# Minibinder edits against Porphyromonas macacae methylated-DNA--[protein]-cysteine S-methyltransferase

Target sequence: METLEIVGTTVKGYGNRLLLKQAVEYSIVNTKSGPLLCMFSSVGLLYTGFSRYKNDICIEDCKYLHLVRNDARGIKLFQSYCSGKPLNETLHLIGTAFSIEVWRHLLRIPCGHLVSYKELAQKTGNPKAVRATAHAVARNPVSIIIPCHRVIYSNGEKGKYHWGSQLKKEMIENELCGKCAILLLSGGNNQL

Starting binder: MMTVKEYVEKMNKELDEFLEKYGDLLDEEEKEEIKEIREIEIMYTVLEFTVLDYIKKEDKNEQ

The predicted pose of the binder on its target:
């Protein structure tokens, strides 16, 4: 995996306004682990997640977002990812300066390698900030591409994962065997 | 199921309660950072669920 271009955006006063006037492109990518939602701003890749695990919010008439579906974009992204090819996407990371720095360091963890939360905190220059580092890891907005599943406890316990502890275990095991963290389903329906 | 407004109110109330209980252990920069983190978390959640709701509506219109 070559170095990804990253644009970090800190949020001061943006709140829920940040994306109101943007066209947000989205992709639904079928994987063996479930449908994967990708979202793109005008800057680049904003979000990836297995959103079928979230179900609690009813959206009241949000007509102010400009949404465009483009499954080919997400499919190409993850085909390139699993093949070790350049992704041709910029990461658009929205977060605190500290969180963005943590996510940048996560990107440097190679496939098949594991890092502890303590080691990661040391790499960010804040060895005492282990809890804050773990908090930022848990809030990774670009799952898989930013490989938070590769972070474990110093005692070897894998810990929690936003998309489920079993999935984290499977992703780690796949990568230790030289496989991609996920398996794309060819020619399937792109549904959530 | 809660509305976006109810979700935002719930998350901000949780933050207010946290700061009321533990805020004396934090300096002003730490408090501001925690507030910023909550705002970003809310932004991503609202965005994600807006897109999911849009997808549901598009699927119904095509059926």
């Amino acid at each position: 995996m070559e170095t990804l271009e990253i644009v970090g955006t800190t949020v001061k006063g943006y709140g829920n306004r940040l994306l109101l006037k943007q066209a947000v492109e989205y992709s639904i990518v079928n994987t063996k682990s479930g449908p994967l939602l990708c979202m793109f701003s005008s800057v680049g890749l904003l979000y990836t997640g297995f959103s079928r695990y979230k179900n609690d919010i009813c959206i009241e008439d949000c007509k102010y977002l400009h949404l465009v579906r483009n499954d080919a974009r997400g499919i190409k992204l993850f085909q390139s990812y699993c093949s070790g090819k350049p992704l041709n996407e910029t990461l658009h990371l929205i977060g605190t300066a500290f969180s963005i720095e943590v996510w940048r360091h996560l990107l440097r963890i190679p496939c098949g390698h594991l890092v502890s939360y303590k080691e990661l905190a040391q790499k960010t220059g804040n060895p005492k900030a282990v809890r804050a580092t773990a908090h930022a890891v848990a809030r990774n907005p670009v799952s898989i591409i930013i490989p938070c599943h590769r972070v474990i406890y110093s005692n070897g316990e894998k810990g929690k994962y936003h998309w489920g502890s079993q999935l984290k275990k499977e992703m780690i095991e796949n990568e230790l065997c030289g496989k991609c963290a996920i398996l794309l389903l060819s020619g399937g329906n792109n549904q959530l | 199921m809660m509305t976006v407004k109810e979700y935002v109110e719930k998350m901000n109330k949780e933050l207010d309660e946290f700061l009321e209980k533990y805020g004396d252990l934090l300096d002003e920069e730490e408090k501001e950072e925690i507030k910023e983190i909550r705002e970003i978390e809310i932004m991503y959640t609202v965005l994600e669920f807006t897109v999911l709701d849009y997808i549901k509506k598009e699927d119904k219109n095509e059926q």

All structures here are modeled, so every effect on binding is a prediction, not a measurement.

Trial 1. Introducing L47V is predicted to lower binding sharply. The binder's Leu47, in helix 2, rests against target Leu19 and Met39, whereas the valine variant has no reliable bound arrangement. Valine is shorter and less suited to a helix, so it may fail to reach this hydrophobic patch. The starting design remains the parent.

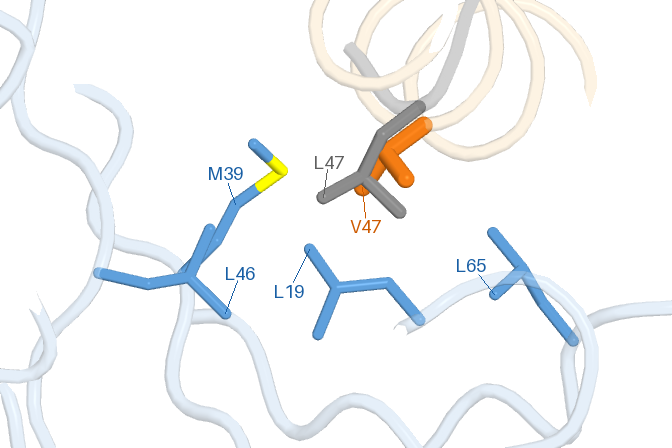
L47V near target Leu19, Met39, Leu46 and Leu65, with the old side chain gray, the new one orange and target residues blue. Throughout, dashed lines are the polar contacts of just the one model drawn; the description keeps to bonds found in a majority of the models.

Trial 2. The modeled grip of the E33D variant on the target loosens. In binder helix 2, Glu33 lies against target Thr96, while Asp33 meets Phe98 instead, and the binder's Leu47 loses target Leu19. The charge is unchanged, so shorter reach or aspartate's weaker helix preference may be responsible. The edit is dropped.

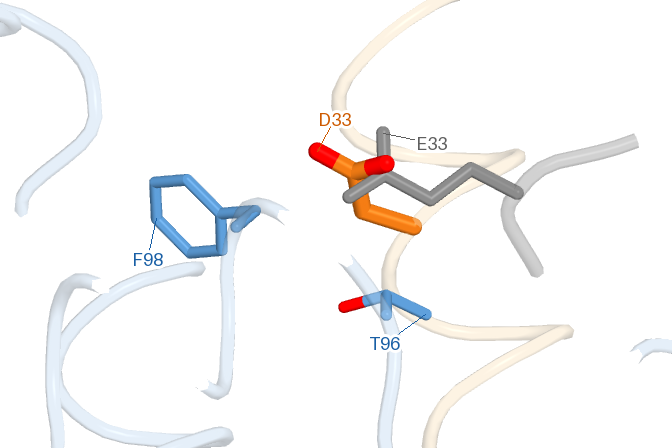
E33D beside target Thr96 and Phe98.

Trial 3. E48P is worth a look, because it impairs predicted binding. The binder's Glu48, also in helix 2, hydrogen-bonds to target Tyr47 and Ser51. Proline touches target Met39 and Tyr47 but can make neither bond, which probably costs more than the new packing returns. It may also strain the helix. The parent stands.

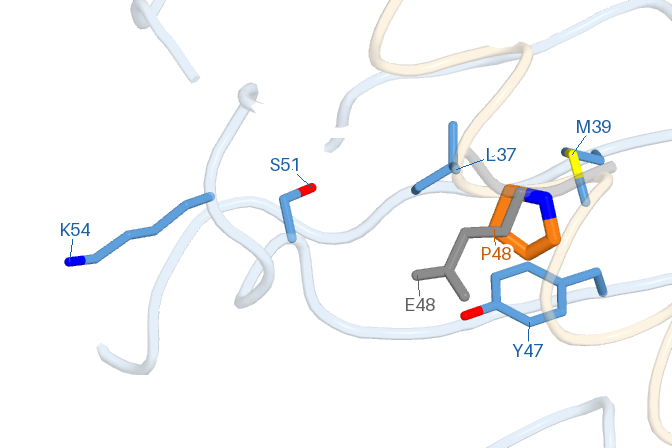
E48P with target Met39, Tyr47 and Ser51.

Trial 4. The V51I variant is expected to lose affinity for the target. Binder Val51 sits in helix 2 among the target's strand residues Tyr26, Leu37, Met39 and Leu67. Isoleucine loses Leu37 despite being larger, and the binder's Tyr44 shifts its hydrogen bond from the backbone of target Ile94 to that of Leu46. This suggests a snug site where extra bulk displaces the helix. Val51 stays.

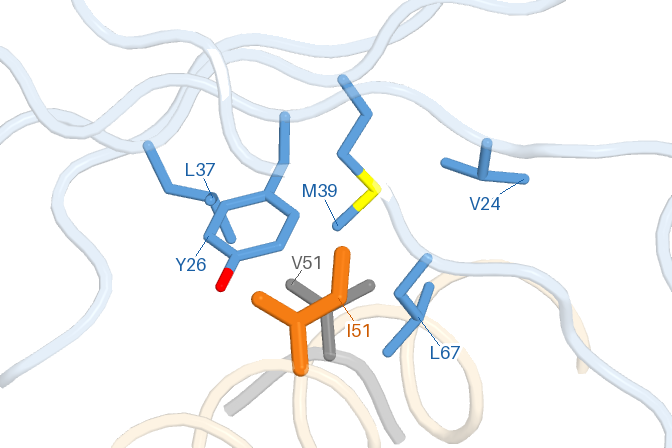
V51I among target Tyr26, Leu37, Met39 and Leu67.

Trial 5. I37P greatly weakens predicted binding. The binder's Ile37 leans on target His135, and with proline the model finds no convincing complex. Proline lacks the backbone NH that a helix needs, so it likely distorts helix 2 as well as removing the isoleucine's packing. The parent is unchanged.

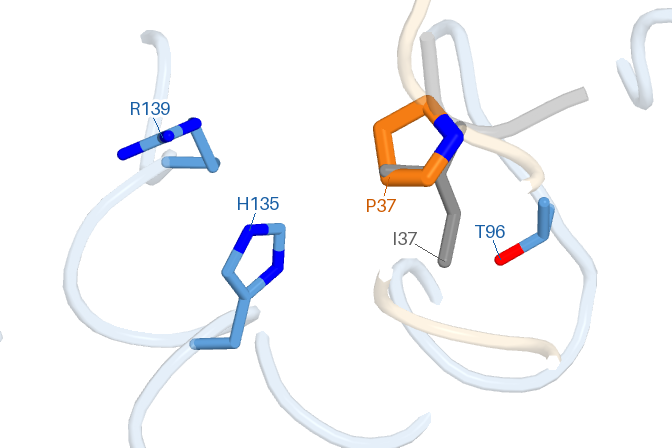
I37P near target His135 and Arg139.

Trial 6. Introducing E48W is expected to lower binding to the target. Tryptophan spreads across target Leu37, Tyr47, Ser51, Arg52 and Tyr53, but it gives up the glutamate's hydrogen bonds, and binder Tyr44 loses its bond to the backbone of target Ile94. Broader contact apparently cannot replace these polar links. The edit is discarded.

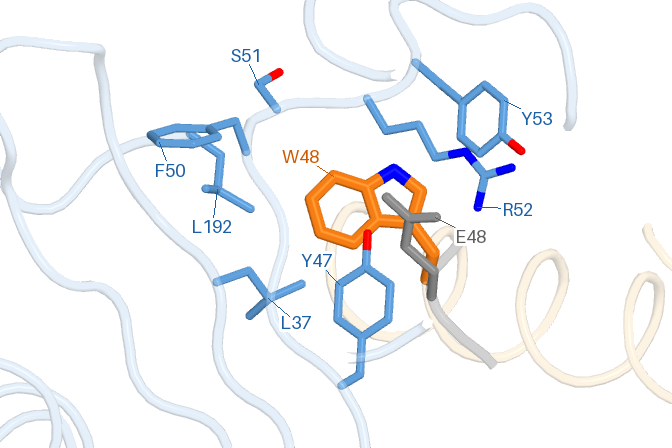
E48W with target Leu37, Tyr47, Ser51, Arg52 and Tyr53.

Trial 7. The computed grip of the E48Q variant loosens. Glutamine is about the size of glutamate and keeps the hydrogen bond to target Tyr47, but it no longer engages Ser51. Proline and tryptophan also lack the Ser51 bond, which suggests that the site favors a carboxylate able to accept bonds from both hydroxyls. Glu48 stays.

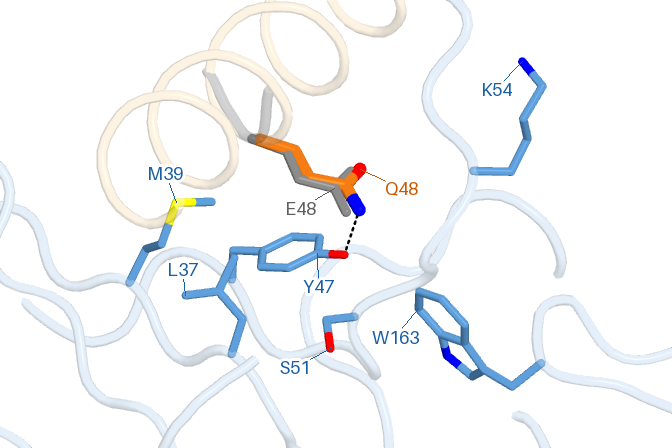
E48Q beside target Tyr47 and Ser51.

Trial 8. Y44F deserves a look, because the model has it impairing binding. The binder's Tyr44, in helix 2, nestles against target Leu46, Ile94 and Pro141 and hydrogen-bonds to the Ile94 backbone. Phenylalanine keeps that packing and adds target Tyr47, but has no hydroxyl for the bond, the likely source of the loss. The parent keeps Tyr44.

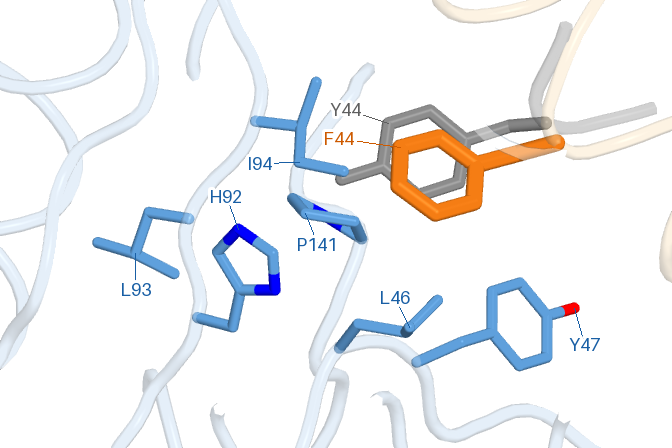
Y44F with target Leu46, Tyr47, Ile94 and Pro141.

Trial 9. The V51E variant is predicted to lose much of its affinity. No dependable binding mode emerges once glutamate replaces the valine that fills the patch around target Leu37 and Met39. Burying a charge there would be costly, and glutamate, like isoleucine, may be too large. The edit is dropped.

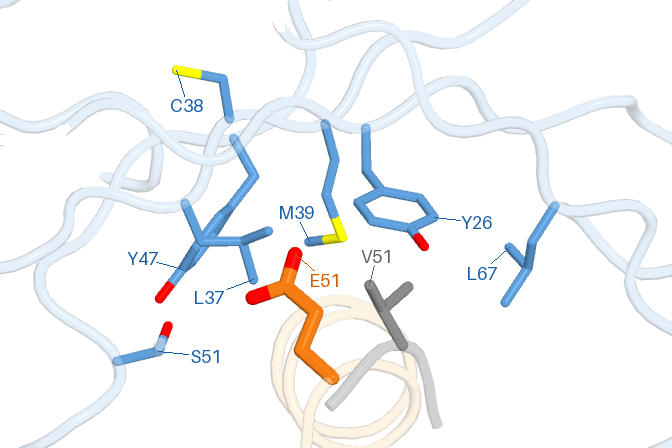
V51E laid onto the parent's pose, near target Tyr26, Leu37, Met39 and Leu67.

Trial 10. K57F has essentially no effect on predicted binding. At this position, late in binder helix 2, neither lysine nor phenylalanine holds a lasting contact with the target, so the change in chemistry seems to have little to act on. Lys57 stays.

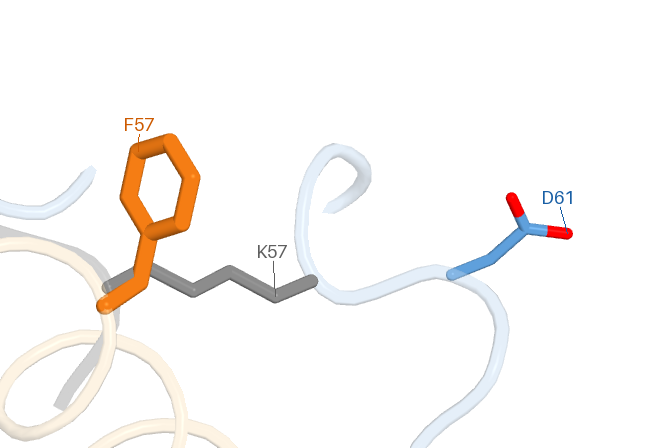
K57F with target Asp61.

Trial 11. Introducing E41Q is predicted to raise binding to the target. In binder helix 2, Glu41 forms a salt bridge with target Arg139, and Gln41 makes a neutral hydrogen bond to it instead. Nearby, binder Tyr22 meets target Arg131, Glu30 bonds to that residue's backbone, and Glu33 reaches Ala132, while binder Val4 and Asp53 let go of target Ile59. The binder may be seating better against the target helix that carries Arg131 and Ala132, though the contacts do not show why removing the charge would cause this. The E41Q variant becomes the parent.

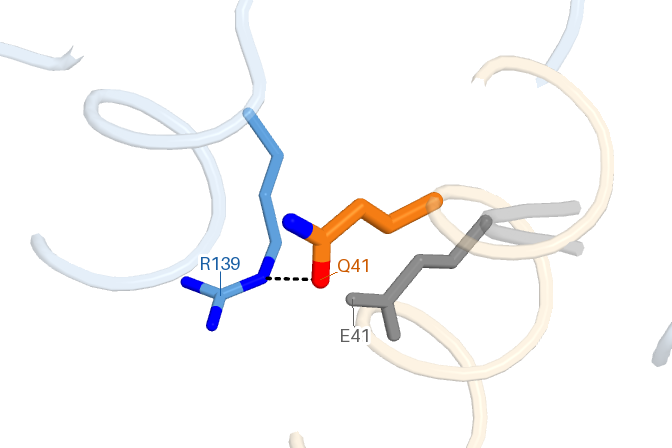
E41Q beside target Arg139.

Trial 12. The modeled grip of the F49R variant on the target tightens. In the parent, Phe49 of helix 2 rests on the target's loop residues Ile57 and Ile59. Arginine keeps the Ile59 contact and adds a salt bridge to target Asp56, and binder Leu52 gains target Arg52. A long side chain with a positive tip plausibly suits a loop that is both hydrophobic and acidic. The new parent carries E41Q and F49R.

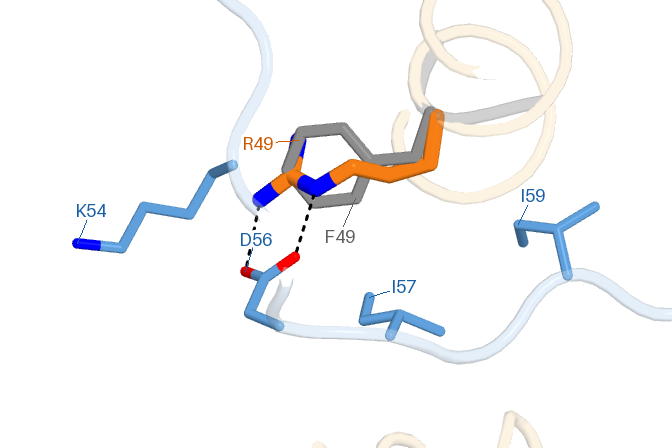
F49R with target Asp56, Ile57 and Ile59.

Trial 13. K57R is worth noting, because it hardly moves predicted binding. Arginine only grazes target Ile59, where lysine has no persistent partner. As with phenylalanine, the position appears too peripheral to matter much. The parent is unchanged.

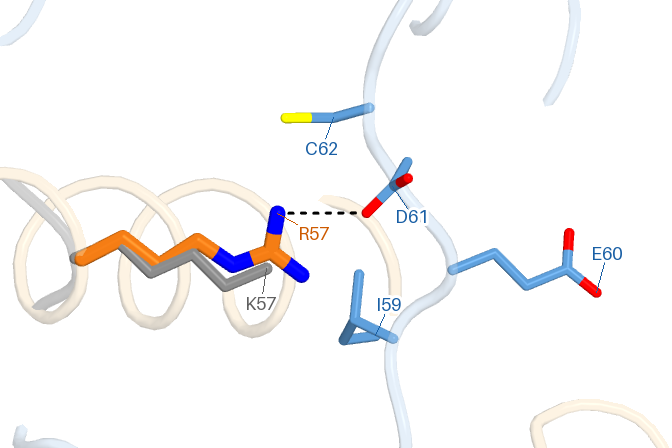
K57R near target Ile59, Glu60 and Asp61.

Trial 14. The Y44F variant of the current parent is expected to lose a great deal of affinity. Phenylalanine touches target Leu19, Leu46, Tyr47 and Pro141, but loses both the packing and the backbone hydrogen bond at Ile94. Binder Glu30 also loses its bonds to the backbone of target Arg131 and Ala132. The hydroxyl seems to matter in both backgrounds, and here it may help position the whole helix. Tyr44 stays.

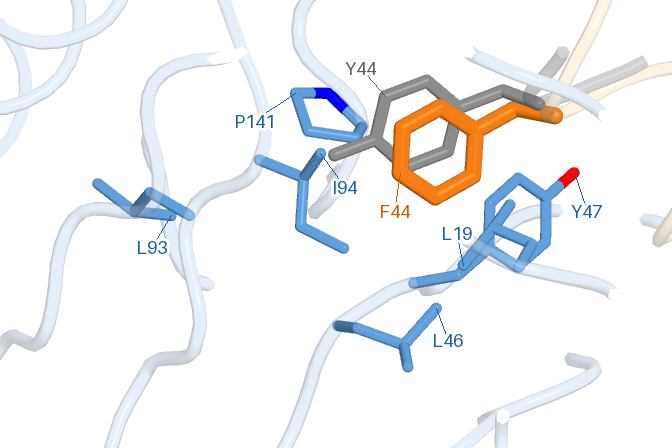
Y44F with target Leu19, Leu46, Tyr47, Ile94 and Pro141.

Trial 15. L25Q leaves computed binding about the same. Leu25, in binder helix 1, just brushes target Arg131, and glutamine forms a hydrogen bond with it. A bond at the rim of the interface may gain little over bonds to water. The edit is not kept.

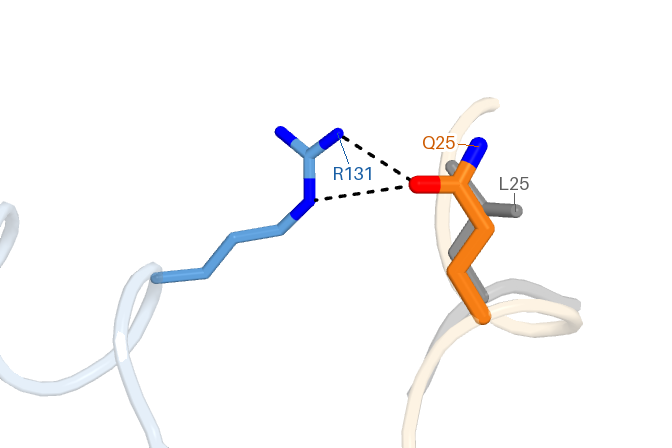
L25Q beside target Arg131.

Trial 16. Introducing M43A is predicted to leave binding roughly intact. The binder's Met43, in helix 2, contacts target Leu19 and Ile94. Alanine keeps Leu19 and trades Ile94 for Asn16, while binder Tyr44 picks up Leu19. The long methionine side chain appears dispensable, but the parent retains it.

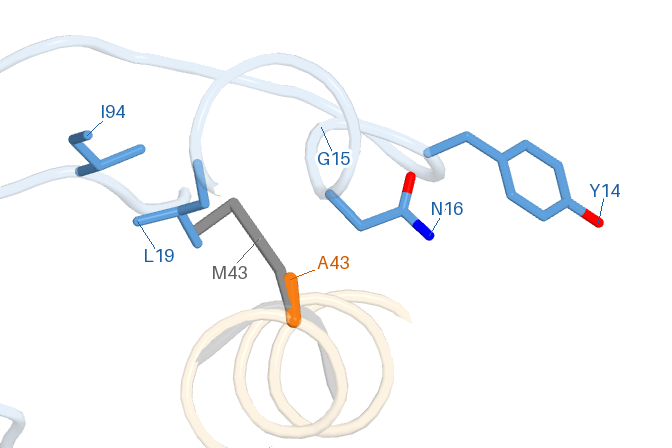
M43A with target Asn16, Leu19 and Ile94.

Trial 17. The modeled grip of the M43F variant neither tightens nor loosens appreciably. Phenylalanine keeps the methionine's contact with target Ile94 and exchanges Leu19 for Tyr14 and Leu18. Together with the alanine result, this suggests a site that accepts small and large nonpolar residues without rewarding either. Met43 stays.

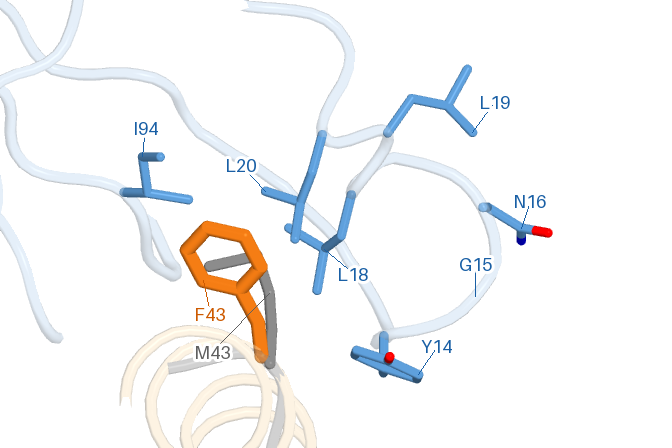
M43F with target Tyr14, Leu18, Leu19 and Ile94.

Trial 18. L52F merits a look, because it severely impairs predicted binding. Leu52, in binder helix 2, fits against target Leu37, Ser51, Arg52 and Tyr53, of which phenylalanine keeps only Ser51. Far along the helix, binder Glu30 and Ile34 lose their links to target Arg131, and Glu33 loses Ala132. The rigid ring probably does not fit and shifts the helix. The edit is dropped.

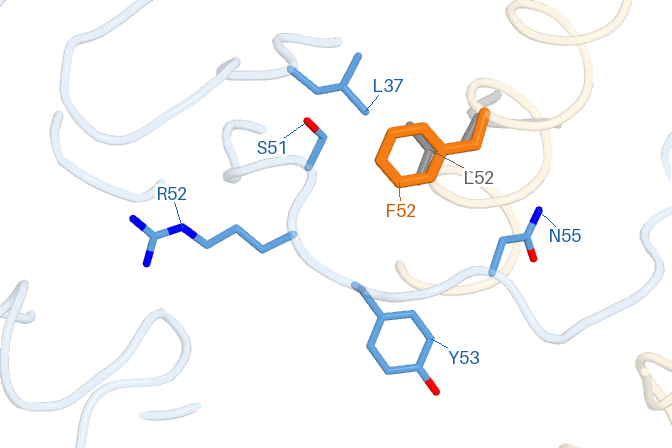
L52F with target Leu37, Ser51, Arg52 and Tyr53.

The best design overall carries E41Q and F49R. It is predicted to bind far better than the starting design, and its interface is modeled with confidence.

Final binder: MMTVKEYVEKMNKELDEFLEKYGDLLDEEEKEEIKEIREIQIMYTVLERTVLDYIKKEDKNEQ

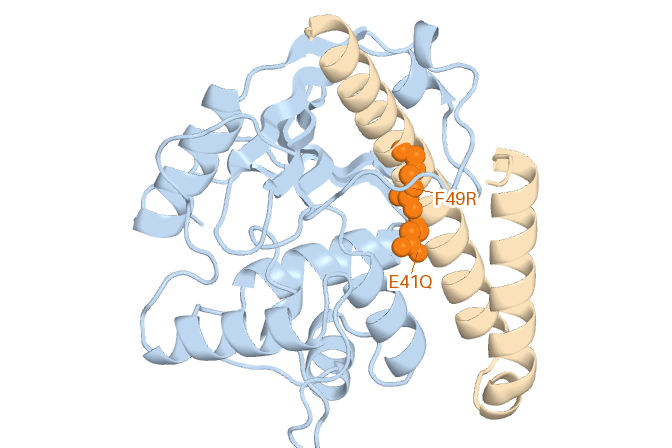
The final complex, with the target pale blue, the binder pale orange and the side chains that differ from the start as orange spheres.

The predictions favor a binder that lays an unbroken helix 2 across this target, with closely fitted aliphatic side chains. They favor leucine at binder position 47 near target Met39, valine at 51 among Tyr26, Leu37, Met39 and Leu67, and leucine at 52 against Leu37 and the Ser51 to Tyr53 loop. Isoleucine at 37 lies against target His135.

The favored polar residues are equally specific: tyrosine at binder position 44 for the target's Ile94 backbone, glutamate at 48 for Tyr47 and Ser51, neutral glutamine at 41 beside Arg139, and arginine at 49 for Asp56 and Ile59. Glutamate is preferred to aspartate at 33. Binder positions 25, 43 and 57 tolerate the substitutions tried, with no clear predicted gain.

The models argue against proline within helix 2, a shorter side chain at 47, charge or extra bulk at 51, an aromatic ring at 52, and giving up the hydrogen bonds at 44 or 48, even in exchange for more packing.